Scientist: The target is an archaeal protein with an acylphosphatase-like domain, and the binder is a nanobody.

Target sequence: MRKAVKIQITGPIQPLFFKRFIKDKADKLNIRGFIREIPTATTDKKIEIFIEGDEPDVNAMAEICKIGPSQSNMRKIEEKTETFQNFRDFKILNN

Starting nanobody: QVQLVESGGGLVQAGGSLRLSCAASGFTSSTYAAGWYRQAPGKQRELVAAILSSGIAFYGDSVKGRFTISRGNAKNTVYLQMNSLSVEDTAVYYCARRDASGSSGTEGSWFDYWGQGTQVTVSS

Folding the sequences together gives this model.
């Protein structure tokens, strides 16, 4: 079964390290979608992650995103089901 | 009343091994994510290892290849096998657990439940 999920994480995150961690894990699990930083008015960073693929793999990837890498801190985590978009790979978006 | 209790910590010489256990009580689900974190004096708490609800494990870079996280079958026990220990592994080790997916407003981590910690001390 196919699944798509959007995750938004807010906190004192190191964006480059976090994005690289997620990209690496997504590639290893053959997850498609994107990760990007959303501008904020505060010193907290906001990261948006879209993941899609086979449901078991998406479920595992979603947990990885929410657990995060060593030393990451998360003040707020939001997750919701989304419509499948048919991305061909997983990309870090710069905007 | 839910509870996580770590055990198996102690003093060990460098190059040695320890096995930590995290016993969970009061939980009703056998499907959960779990992790081991550690904190050395004056440092931030860091992820050591996590095991996902699916059973997939991943590790912090500093312990990859030396530590193994595992789960007892249908039991509420999580293990951390620590091999080739060095003085840099000295810390208080905490286990953490989450039974349900969803957003959290809790600062610092997605995990909902934490143990009190067990001291691991590696002497040279």
């Amino acid at each position: 079964m196919r699944k798509a999920v959007k995750i938004q994480i807010t906190g004192p995150i190191q964006p480059l390290f976090f994005k690289r961690f997620i990209k690496d894990k997504a590639d290893k699990l053959n997850i498609r979608g994107f990760i990007r930083e959303i501008p904020t008015a505060t010193t907290d960073k906001k990261i948006e992650i879209f993941i899609e693929g086979d449901e078991p793999d998406v479920n595992a990837m979603a947990e990885i995103c929410k657990i995060g890498p060593s030393q990451s801190n998360m003040r707020k985590i939001e997750e919701k089901t989304e419509t499948f978009q048919n991305f061909r790979d997983f990309k870090i978006l710069n905007n | 009343q839910v509870q996580l209790v770590e055990s198996g910590g102690g003093l060990v010489q460098a190059g040695g091994s320890l096995r930590l256990s995290c016993a969970a009580s009061g939980f009703t689900s056998s499907t959960y994510a779990a992790g081991w974190y550690r904190q050395a004096p004056g440092k931030q708490r860091e992820l050591v290892a996590a095991i996902l609800s699916s059973g997939i494990a991943f590790y912090g870079d500093s312990v990859k290849g030396r530590f193994t996280i595992s789960r007892g079958n249908a039991k509420n026990t999580v293990y951390l096998q620590m091999n080739s220990l060095s003085v840099e592994d000295t810390a208080v080790y905490y286990c953490a657990r989450r039974d349900a997916s969803g957003s959290s407003g809790t600062e610092g981590s997605w995990f909902d439940y934490w143990g009190q910690g067990t001291q691991v001390t590696v002497s040279s």

Where is the site?

Colleague: It spans helices, loops and a stretch of strand. All the structures and binding effects we discuss are predictions, not measurements. Numbering runs sequentially along each chain rather than following an antibody scheme.

Scientist: Each trial mutates the template, meaning the best nanobody so far, and is compared with it. What does G108D do in CDR3?

Colleague: G108 makes a backbone-to-backbone hydrogen bond with target M74. The mutation ranks far lower, and the nanobody can no longer be placed reliably. Such a close backbone approach may need glycine's small size or flexibility.

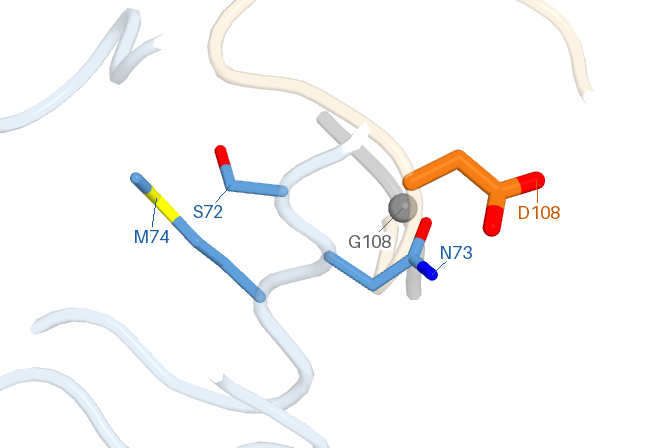
G108D overlaid on the template's pose near target S72, N73 and M74, with the old side chain gray, the new one orange and target residues blue. Dashes in these pictures mark polar contacts in a single prediction; a bond that most other predictions lack is treated as absent in the text.

Scientist: And I56Y, in CDR2?

Colleague: I56 only grazes target A60. Tyrosine ranks higher and enters the template. It rests against target L29 and I64, so its longer reach probably covers hydrophobic helix surface that isoleucine misses. Elsewhere, binder D61 gains a salt bridge with target K25.

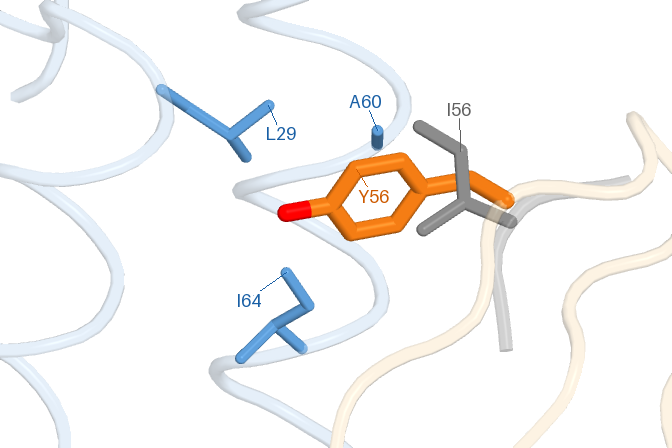
I56Y with target L29, A60 and I64.

Scientist: What about nearby F58Q?

Colleague: F58 nestles among target F21, K25, I64 and I67. Glutamine is expected to hurt badly, and no dependable pose emerges. A polar amide is probably a poor substitute for a ring against this largely hydrophobic patch.

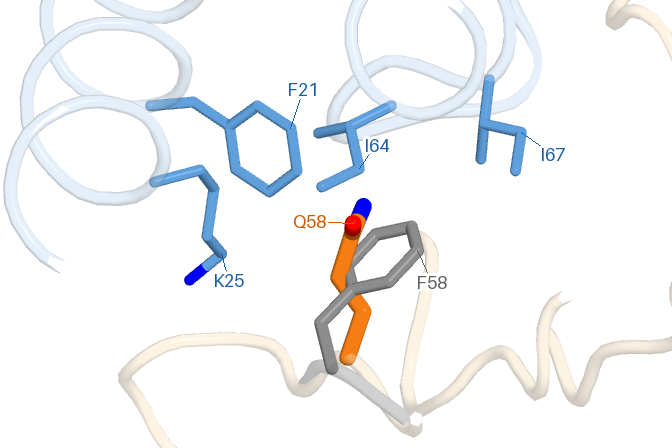
F58Q overlaid on the template's pose, with target F21, K25, I64 and I67.

Scientist: How does F111M fare in CDR3?

Colleague: F111 leans on target I67. Methionine ranks far lower, leaving the binding arrangement uncertain. It is hydrophobic too, which suggests that the ring's rigid shape matters, either for the contact or for supporting CDR3.

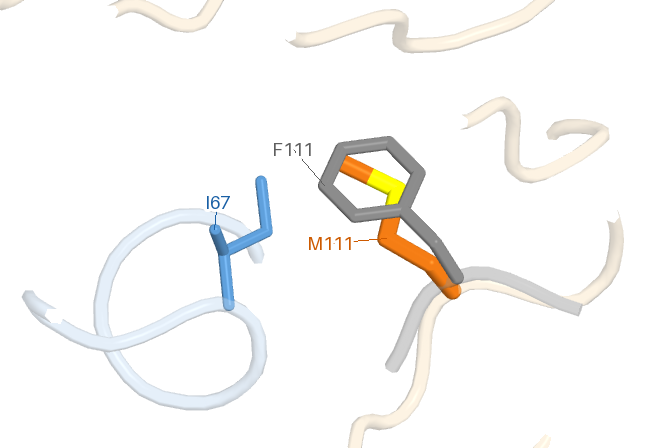
F111M beside target I67.

Scientist: What happens with L52K in CDR2?

Colleague: L52 sits against target A60 and E63. This variant ranks far lower and has no trustworthy placement. Lysine might seem a partner for that glutamate, but the spot appears to prefer compact, nonpolar packing.

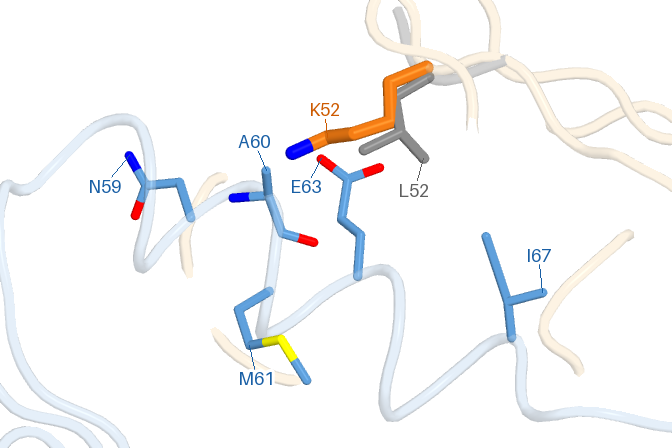
L52K overlaid on the template's pose, near target A60, E63 and I67.

Scientist: And E107F in CDR3?

Colleague: E107 just brushes target M74. The mutation is expected to hurt, although the ring lies against target R75. One possible reason is that a large hydrophobic group stays too exposed here.

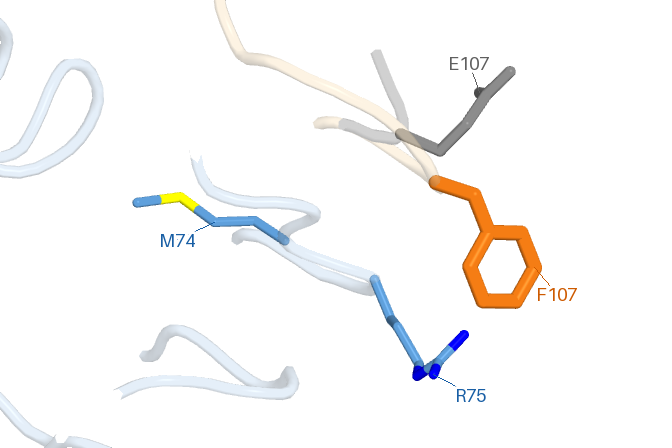
E107F with target M74 and R75.

Scientist: What does G108F do?

Colleague: In this template, G108 lightly contacts target S72 and N73. Phenylalanine ranks far lower, with no reliable pose. Since acidic and aromatic replacements fare alike, space or backbone geometry is a likelier problem than charge.

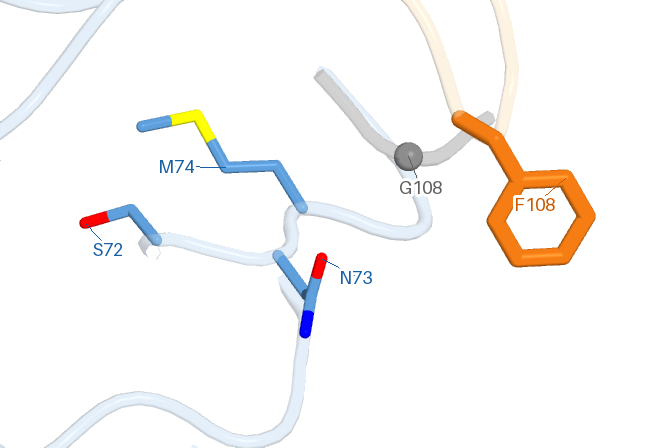
G108F with target S72, N73 and M74.

Scientist: How about Y59E in CDR2?

Colleague: Y59 hydrogen-bonds through its backbone to target K25. Glutamate is expected to help and is carried forward. The same bond remains, so the contacts don't explain the gain, though negative charge near that lysine may contribute.

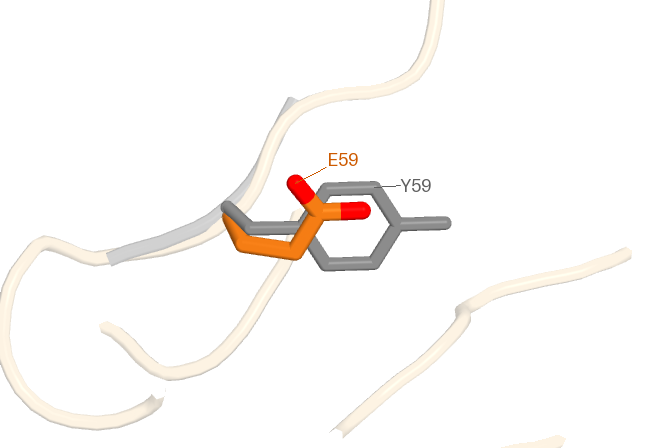
Y59E, with no target residue close enough to be drawn.

Scientist: What comes of Y56W?

Colleague: Y56 rests on target L29 and I64. Tryptophan ranks lower, so tyrosine stays. The larger ring keeps both contacts and adds target K25, but the pose shifts. Binder L47, A50 and L52 gain contacts with target S70, I67 and I64, respectively. Meanwhile, binder Q44 loses target Q14 and S70, and binder R45 loses its backbone bond with target Q71. The extra bulk may buy local packing at the expense of the overall fit.

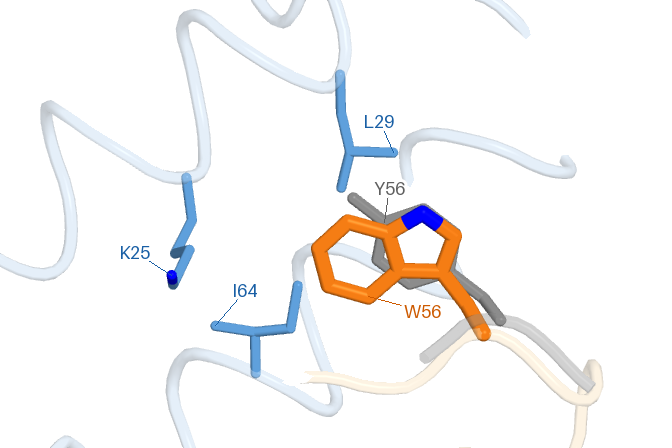
Y56W with target K25, L29 and I64.

Scientist: And F58T?

Colleague: F58 still contacts target F21, K25, I64 and I67. Threonine ranks far lower, without a credible docked arrangement. Like glutamine, it presumably lacks the broad nonpolar face needed to span these residues.

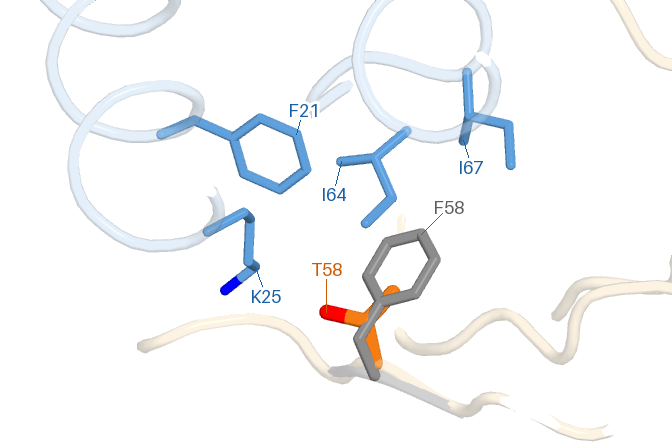
F58T overlaid on the template's pose, with target F21, K25, I64 and I67.

Scientist: What about T106N in CDR3?

Colleague: T106 grazes target I77. The ranking is about the same, and the template stays. Asparagine only skims target R75, K76 and I77, apparently adding little, while binder Q44 loses its packing against target S70.

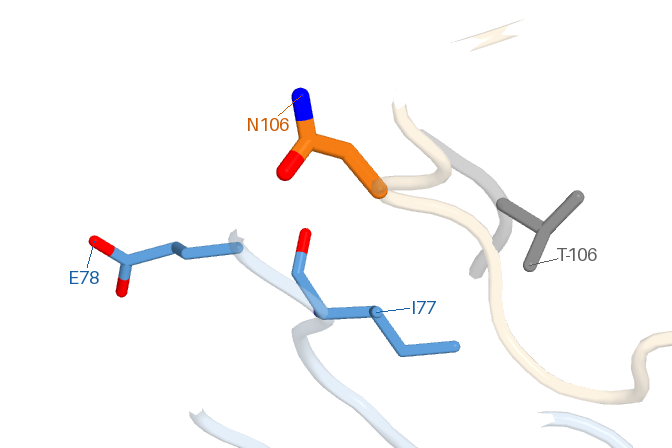
T106N with target I77 and E78.

Scientist: How does L52Y fare?

Colleague: L52 lies against target A60 and E63. Tyrosine is expected to hurt greatly, and the pose becomes uncertain. Both it and lysine reach farther than leucine, so room here may be limited.

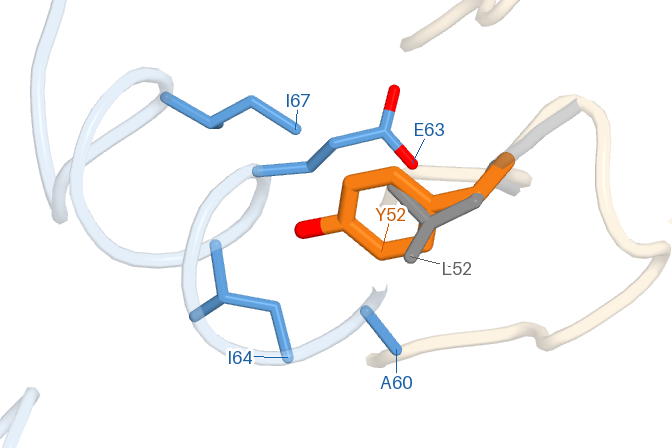
L52Y overlaid on the template's pose, with target A60, E63, I64 and I67.

Scientist: And W110Y in CDR3?

Colleague: W110 presses against target K66 and I67. The variant ranks higher and becomes the template. Tyrosine keeps both contacts, and also touches and hydrogen-bonds to target E63. Binder T106 gains a backbone-to-backbone bond with target I77, while binder Q44 loses its hydrogen bond to target Q14. The likely advantage is a ring that preserves packing while offering a hydroxyl to the carboxylate.

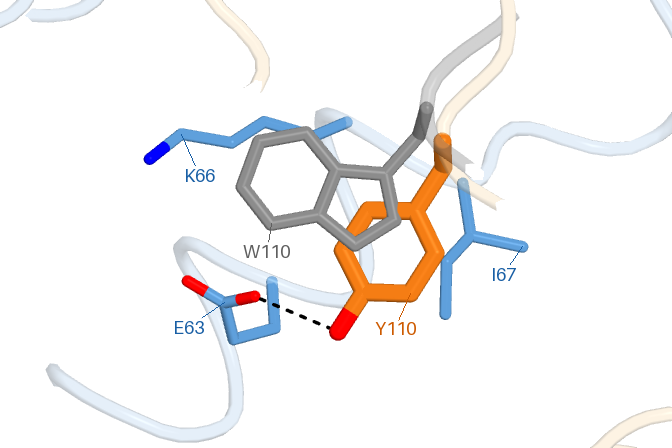
W110Y with target E63, K66 and I67.

Scientist: What does neighboring S109T do?

Colleague: S109 has only glancing contact with target Q71, S72 and N73. Threonine ranks about level and is not adopted. It settles against target N73, but that small contact seems to matter little.

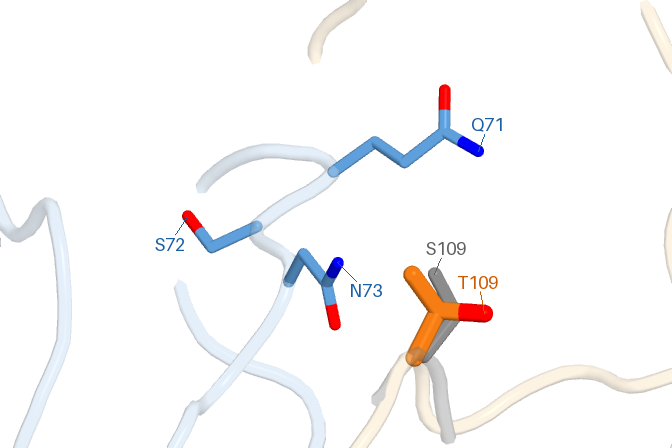
S109T with target Q71, S72 and N73.

Scientist: How about E107T?

Colleague: E107 now rests against target R75. The ranking hardly moves, so glutamate stays. Threonine keeps the contact, suggesting that negative charge is dispensable here and that polar residues suit the position better than phenylalanine.

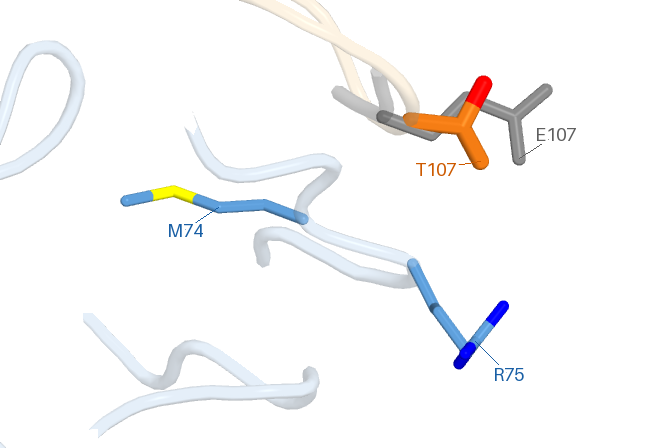
E107T with target M74 and R75.

Scientist: And T106G?

Colleague: T106 has its backbone bond with target I77. The mutation is expected to make little difference, leaving the template unchanged. Glycine loses that bond and merely brushes target M74 and R75, so the bond is probably not essential.

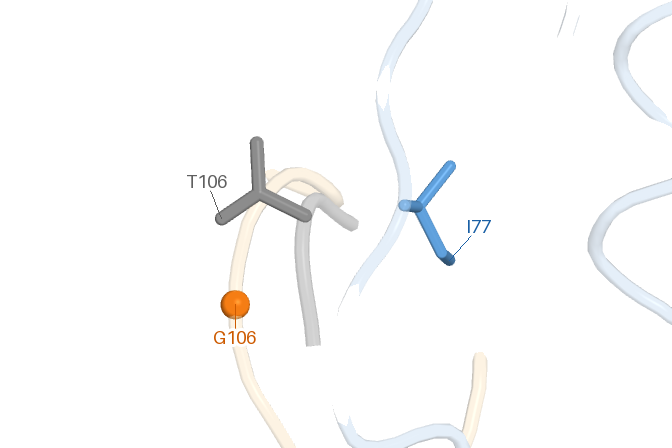
T106G beside target I77.

Scientist: Which design ranks highest overall?

Colleague: The one carrying I56Y, Y59E and W110Y. It ranks far higher than the start, and its interface is predicted with confidence.

Its sequence: QVQLVESGGGLVQAGGSLRLSCAASGFTSSTYAAGWYRQAPGKQRELVAAILSSGYAFEGDSVKGRFTISRGNAKNTVYLQMNSLSVEDTAVYYCARRDASGSSGTEGSYFDYWGQGTQVTVSS

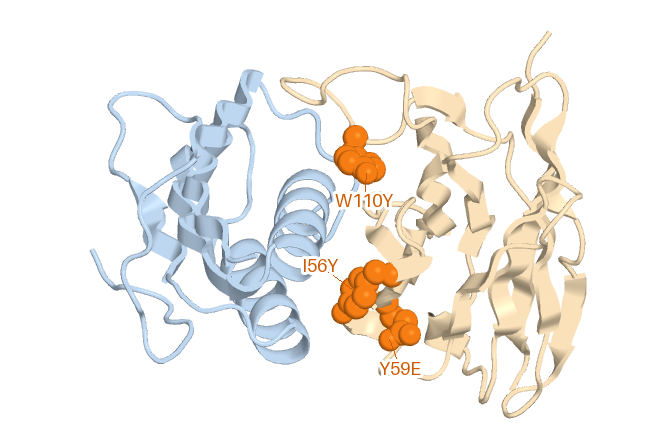
The whole final complex, with the target pale blue, the binder pale orange and side chains that differ from the start as orange spheres.

Scientist: So what does this target want from a binder?

Colleague: The predictions favor well-fitted hydrophobic cover for the target's helices, especially around its I64 and I67. On the binder, that means phenylalanine at 58 and 111, leucine at 52, and tyrosine rather than tryptophan at 56 and 110, with Y110 also bonding to target E63. They favor glycine at binder 108, whose backbone pairs with target M74, and glutamate at 59, near the salt bridge from binder D61 to target K25.

The binder's framework also takes part, with Y37, R45 and W114 meeting target Q71, and L47 meeting target F21, I67 and P69, though no trial tests those positions. Binder 106, 107 and 109 tolerate the small or polar replacements tried.

The predictions argue against polar substitutes for binder F58, methionine at 111, long or bulky residues at 52, phenylalanine at 107, and adding a side chain at 108.